# Fitting a nanobody to a bacterial polyhydroxyalkanoic acid synthase

This site on a bacterial polyhydroxyalkanoic acid synthase sets aromatic and aliphatic side chains beside positively charged ones and small polar loop residues. A nanobody has to cover the greasy surface without burying the polar groups unpartnered. All structures and binding outcomes here are computed predictions, with no experimental measurement behind them.

Target sequence: MATKSYRFEHKLDIDTALARLMPVLDSISLQYSLEKDMLAPQRVKYSRSGVDADVQVTDKEVVITVDLSWFLEKAIRSRVEDSLHKGIPPLLRS

Starting nanobody: QVQLQESGGGLVQAGGSLRLSCAASGSSYSISGAGWYRQAPGKQREFVAISVGDFILYAGSVKGRFTISRDNAKNTVYLQMNSLEPEDTAVYYCNVGIREEEYWGQGTQVTVSA

The predicted pose of the binder on its target:
């Protein structure tokens, strides 16, 4: 497995950040048939064979950790990074 | 030794269909992951589709027209290509994972005429 974490600063309260993130994350989850597991009120995991995405929200940042199997890492890591860097910051603007 | 046999390429008119096949031989283990990539003249190799377990992903340019599938009993991966366009013209490469080893096919030409 190859693991990378992506950090996005924000100035929102946690409830606002979650309210903006969750619909988008859930939509992506459905698109890729990921299984959702709420680990805590501010932490959600999306997974399926070869893919593991852990999303944590604090009062200062959103941390997204993406584990990919070796086969997927080679094929899609850049696509995942592009999607995160383009998609997450707009949701976190004050 | 694992060997990949690609087939199904050729010349087709726009709007037509082709099915590419990539059969792995020389291993008693099943394909654990498979993908298709393509390279047009003067361009970099690009991702087309991937299948790992029940995870399937397509490049945006082929989504809805192409379907990746696998037959584990035959250790074969397929790419069904429908509604072909001239922009789909490229050499198509299969990429296969078995046990943690990666194998590439030699490529098959697909040419789509207007």

Numbering runs sequentially along each chain, not by an antibody scheme. At the outset, the binder's CDR2 lies against target Tyr32, Arg48 and the helical face carrying Phe71, Leu72, Ile76 and Arg79, while CDR3 meets target Trp70, Phe71 and Lys74.

## Glycine 33 to arginine

Binder Gly33, in CDR1, only grazes target Phe71. The calculation disfavors arginine here and yields no reliable bound arrangement. A long, charged side chain is probably hard to accommodate beside that ring.

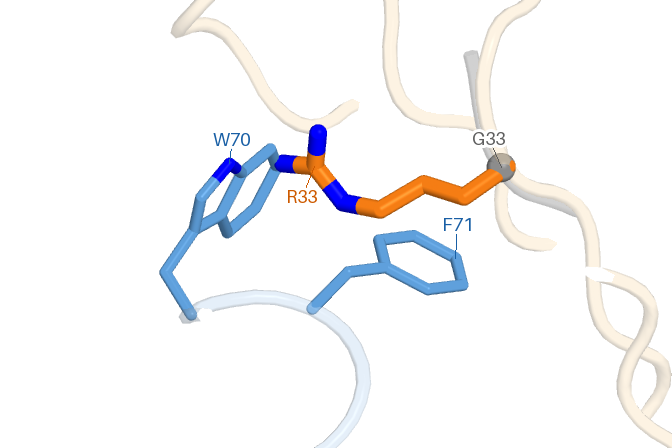
Glycine 33 (gray) to arginine (orange), overlaid on the earlier design's pose, with target Trp70 and Phe71 (blue). Each close-up shows one of several predicted models, with close polar atoms joined by dashes; the text counts only contacts that most of the models share.

## Aspartate 54 to phenylalanine

In CDR2, binder Asp54 rests against target Arg48 and forms a salt bridge with it. Phenylalanine is disfavored, and the nanobody cannot be placed with confidence. Losing the charge pair is the likely cost.

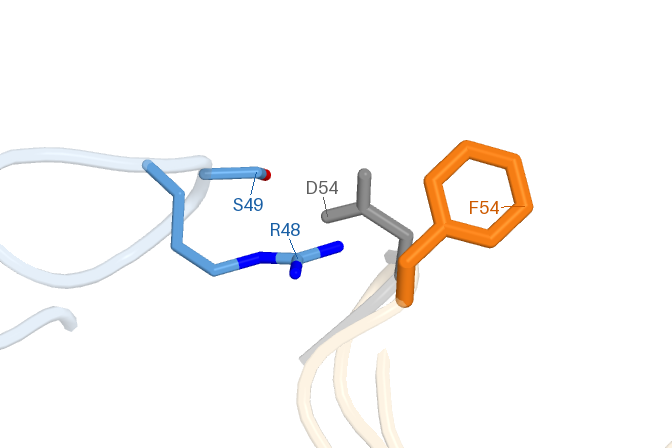
Aspartate 54 to phenylalanine, with target Arg48 and Ser49.

## Isoleucine 50 to phenylalanine

Binder Ile50, also in CDR2, sits against target Phe71 and Leu72. This mutation is disfavored too, leaving the docking uncertain. Both side chains are hydrophobic, so size or shape seems to be the difficulty.

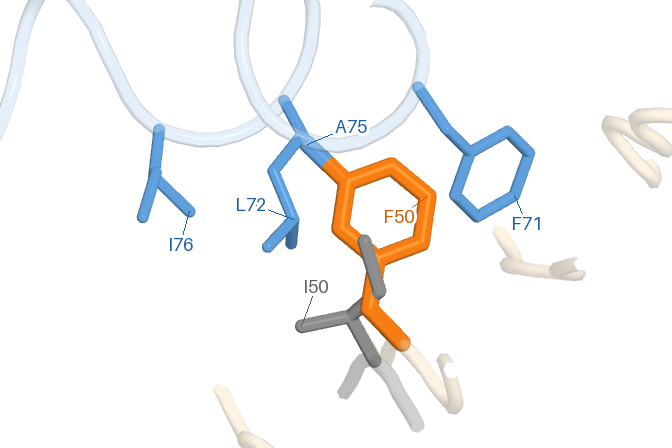
Isoleucine 50 to phenylalanine, with target Phe71, Leu72, Ala75 and Ile76.

## Glutamate 100 to lysine

Binder Glu100, in CDR3, hardly reaches target Trp70. Lysine is favored by the calculation and is carried forward. It lies against the tryptophan, plausibly because its methylene chain and positive charge both suit an electron-rich indole.

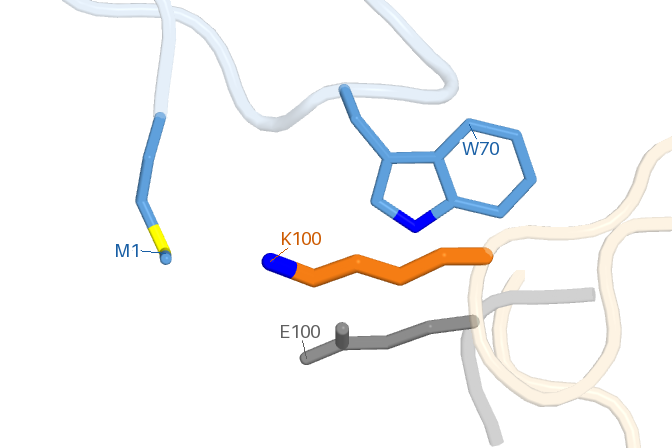
Glutamate 100 to lysine, with target Met1 and Trp70.

## Glycine 97 to alanine and lysine 100 to glycine

In CDR3, Gly97 brushes target Trp70 and Phe71, while the new Lys100 leans on that tryptophan. The pair is strongly disfavored, with no dependable model of the complex. Crowding at 97 or loss of the lysine contact could each be responsible.

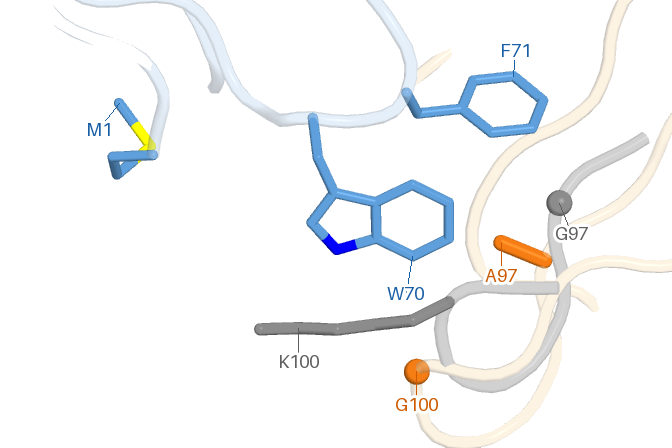
Glycine 97 to alanine and lysine 100 to glycine, with target Trp70 and Phe71.

## Valine 52 to tyrosine and glutamate 102 to aspartate

Val52 in CDR2 contacts target Phe71 and Leu72, and Glu102 in CDR3 makes a salt bridge with target Lys74. The calculation strongly favors this variant, so both mutations join Lys100 in the best design so far.

Tyr52 keeps valine's contacts and extends to target loop residues Ser49, Gly50 and Ser69. Asp102 retains the salt bridge while touching target Trp70 and Phe71, and the backbone of binder Asp54 gains a hydrogen bond to target Ser49. Broader coverage by the ring is an attractive explanation, but the two mutations' shares cannot be separated.

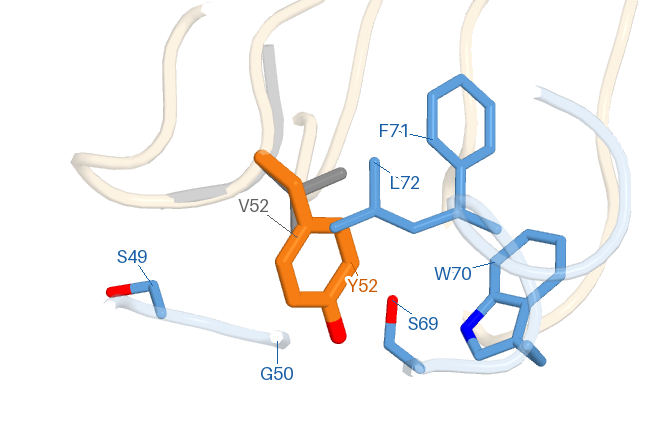
Valine 52 to tyrosine, with target Ser49, Gly50, Ser69, Phe71 and Leu72.

## Aspartate 102 to tryptophan

Binder Asp102 pairs with target Lys74 beside Trp70 and Phe71. Tryptophan is strongly disfavored. It touches all three and target Ala75, but the salt bridge goes, and binder Ile50 and Phe55 lose target Leu72 and Leu34, respectively. Extra hydrophobic surface apparently cannot repay those losses.

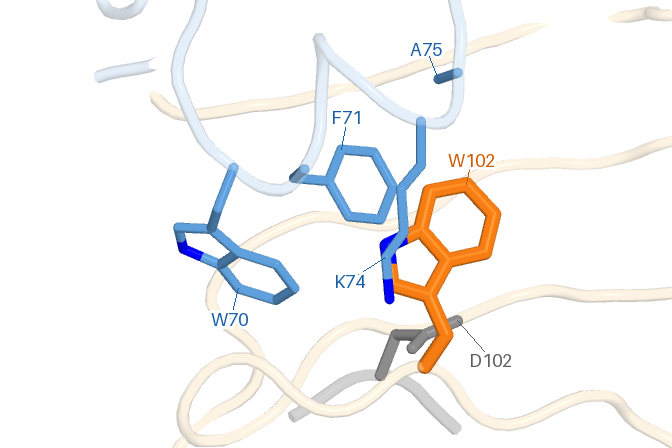
Aspartate 102 to tryptophan, with target Trp70, Phe71, Lys74 and Ala75.

## Glycine 35 to alanine

Gly35 in CDR1 makes only glancing contact with target Phe71. Alanine is neither favored nor disfavored, so glycine stays. The added methyl does meet the ring, suggesting there is room for it but little to gain.

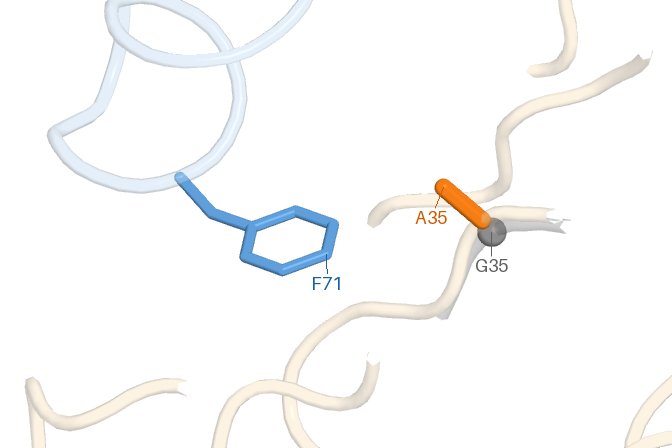
Glycine 35 to alanine, with target Phe71.

## Tyrosine 52 to proline

Binder Tyr52 spans target Ser49, Gly50, Ser69, Phe71 and Leu72. The calculation strongly disfavors proline and settles on no trustworthy complex. Proline removes the aromatic ring and restricts the backbone, which may also distort CDR2.

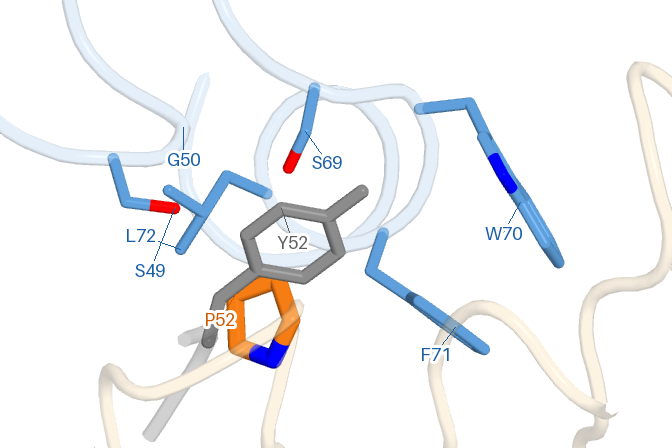
Tyrosine 52 to proline, with target Ser49, Gly50, Ser69, Phe71 and Leu72.

## Glycine 33 to aspartate and aspartate 54 to serine

Binder Gly33 skims target Phe71, while Asp54 now combines its salt bridge to target Arg48 with hydrogen bonds to target Ser49. Together the mutations are strongly disfavored.

Asp33 meets the phenylalanine, but Ser54 gives up the polar network, and binder Phe55 loses target Leu34, Val51 and Ile76. New contacts with target Lys74 and Arg79 evidently do not compensate. Both the lost network and a carboxylate against a nonpolar ring could be costly.

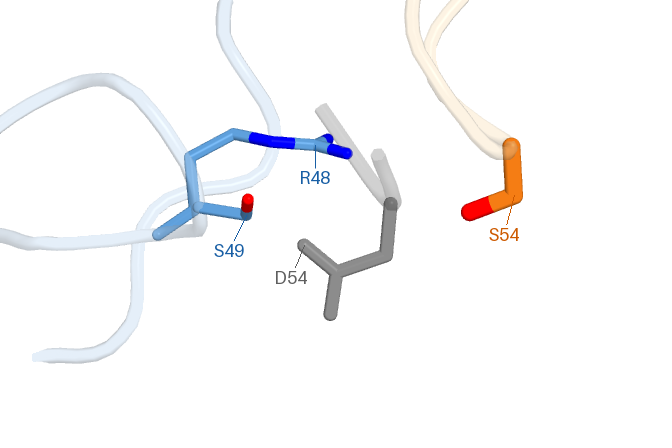
Aspartate 54 to serine, with target Arg48 and Ser49.

## Serine 51 to tyrosine

Ser51 in CDR2 has only marginal contact with target Phe71. Tyrosine is favored and enters the best design so far. Its contact is just as marginal, so the interface does not explain the gain.

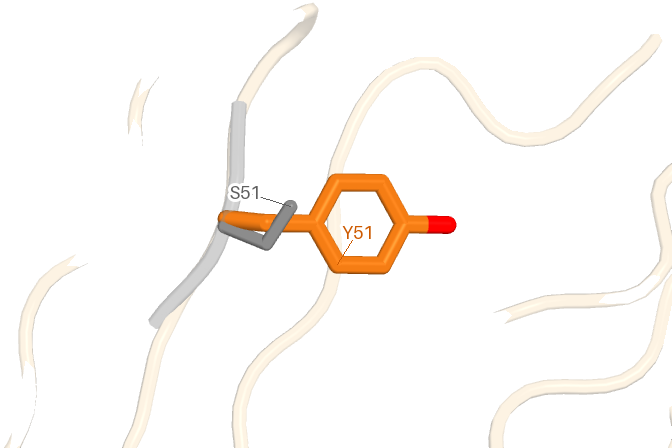
Serine 51 to tyrosine, with no target residue near enough to draw.

## Tyrosine 52 to isoleucine and lysine 100 to histidine

Binder Tyr52 now covers target Gly50, Ser69, Phe71 and Leu72, and binder Lys100 rests on target Trp70. This variant is strongly disfavored and cannot be docked reliably. Isoleucine's shorter reach may matter, as may exchanging lysine for a mostly neutral ring.

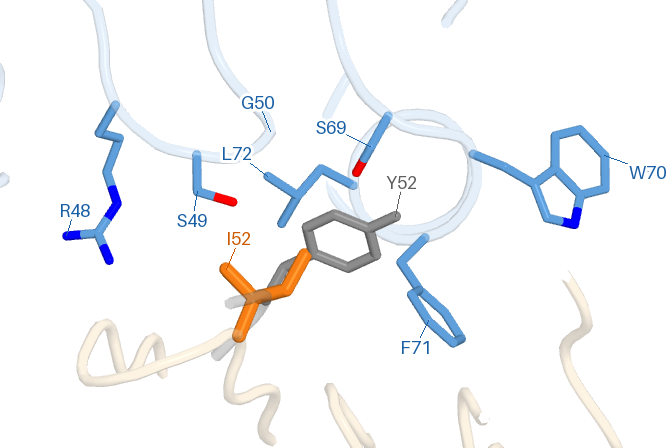
Tyrosine 52 to isoleucine, with target Gly50, Ser69, Phe71 and Leu72.

## Glycine 53 to proline and lysine 100 to serine

Gly53 in CDR2 just reaches target Ser49, while binder Lys100 contacts target Trp70. The calculation strongly disfavors the combination, and its placement is uncertain. Proline may forbid a turn that glycine allows, or serine may fall short of the indole.

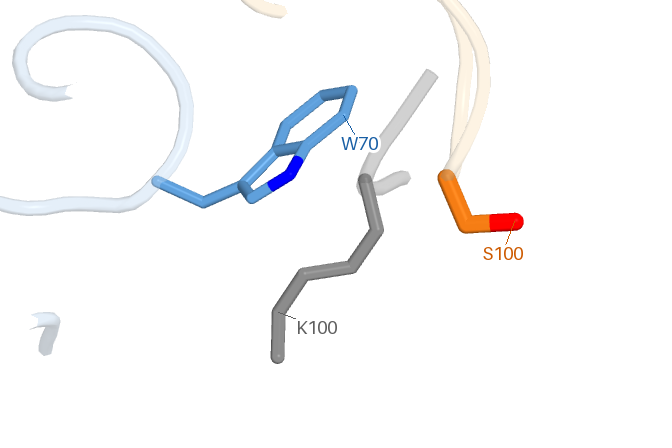
Lysine 100 to serine, with target Trp70.

## Leucine 57 to valine and tyrosine 58 to arginine

In CDR2, Leu57 lies against target Tyr32, and Tyr58 grazes target Arg79. The double mutation is strongly disfavored. Both contacts persist, but binder Phe55 loses target Ile76, and binder Asp54 trades one hydrogen bond with target Ser49 for one with Arg48. A shifted loop or repulsion between binder Arg58 and target Arg79 might account for the result.

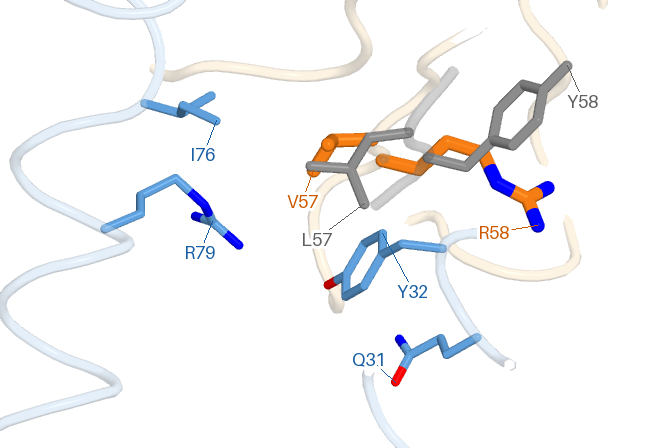
Leucine 57 to valine and tyrosine 58 to arginine, with target Tyr32, Ile76 and Arg79.

## Alanine 34 to tyrosine

Ala34 in CDR1 scarcely touches target Phe71. Tyrosine is strongly disfavored. It adds no direct contact, but binder Ile50 exchanges target Leu72 for Ala75, and binder Tyr52 leaves target Gly50 and Ser69 while gaining a hydrogen bond to Ser49. The bulk probably disturbs the interface indirectly.

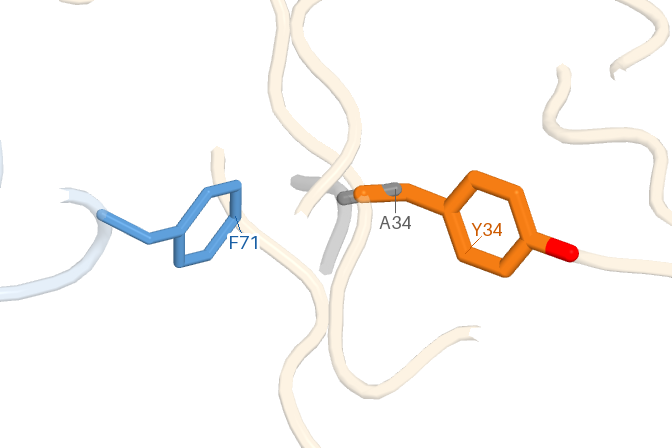
Alanine 34 to tyrosine, with target Phe71.

## Tyrosine 52 to proline, beside Tyr51

With Tyr51 as its neighbor, binder Tyr52 contacts target Gly50, Ser69, Phe71 and Leu72. Proline is again strongly disfavored, without a credible bound model. The adjacent tyrosine apparently cannot make up for the change.

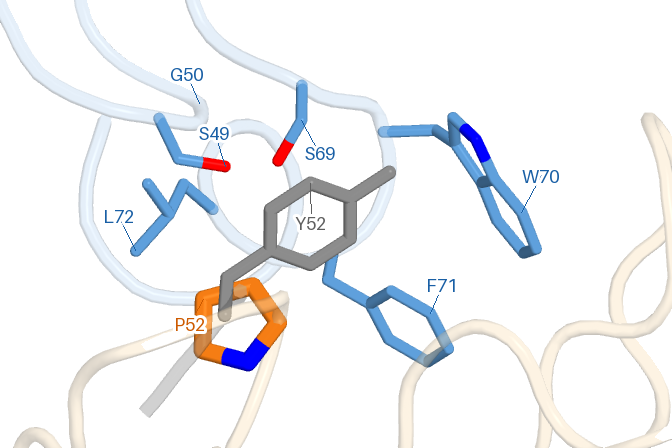
Tyrosine 52 to proline, with target Gly50, Ser69, Phe71 and Leu72.

## Tyrosine 52 to glutamate

Binder Tyr52 reaches both the target's loops and its helical Phe71 and Leu72. The calculation disfavors glutamate. It hydrogen bonds to target Ser69 and keeps Leu72 but no longer covers Gly50 or Phe71, and binder Lys100 comes off target Trp70. A polar link seems a poor substitute for the ring's breadth.

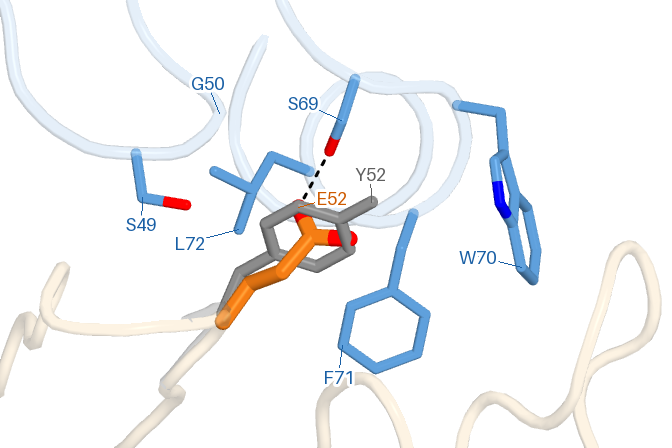
Tyrosine 52 to glutamate, with target Gly50, Ser69, Phe71 and Leu72.

## Isoleucine 50 to tryptophan

Binder Ile50 still nestles against target Phe71 and Leu72. Tryptophan is strongly disfavored, and no convincing complex emerges. Taken with the phenylalanine variant, this suggests a space too tight for aromatic side chains.

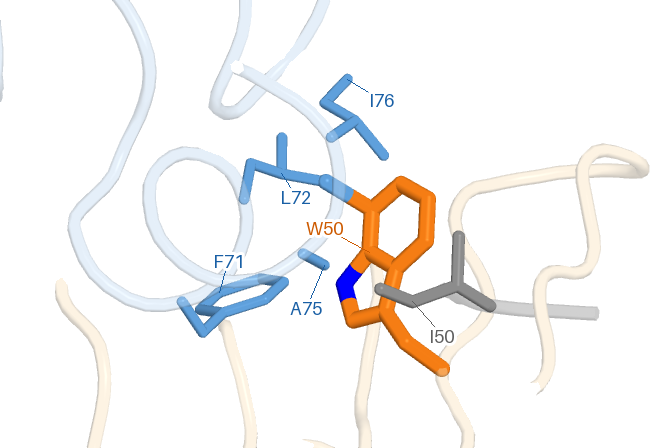
Isoleucine 50 to tryptophan, with target Phe71, Leu72, Ala75 and Ile76.

## The resulting design and what the target wants

The best design overall carries serine 51 to tyrosine, valine 52 to tyrosine, glutamate 100 to lysine and glutamate 102 to aspartate. The calculation strongly favors it over the start and models its interface confidently.

Final nanobody: QVQLQESGGGLVQAGGSLRLSCAASGSSYSISGAGWYRQAPGKQREFVAIYYGDFILYAGSVKGRFTISRDNAKNTVYLQMNSLEPEDTAVYYCNVGIRKEDYWGQGTQVTVSA

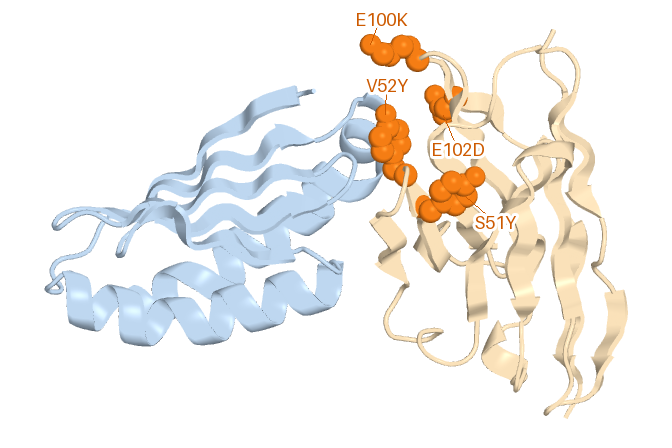
The final complex, with the target pale blue, the binder pale orange and the mutated side chains as orange spheres.

The predictions favor a fitted hydrophobic center. Binder Ile50 and Tyr52 cover target Phe71 and Leu72, with an aliphatic side chain preferred at 50 and a broad aromatic one at 52. Binder Phe55 covers the patch around target Tyr32, Leu72 and Ile76, Leu57 meets target Tyr32, and Asn95 meets target Phe71, though none of these three is tested alone.

Around that center, the predictions favor aspartates at binder 54 and 102 facing target Arg48 and Lys74, and lysine at 100 against target Trp70. They also favor tyrosine at binder 51, for reasons that remain unclear. They argue against replacing either aspartate with an aromatic residue, putting bulky side chains at binder 33, 34 or 50, or giving up the ring at 52. Added contact alone does not assure better predicted binding, especially when it costs a salt bridge.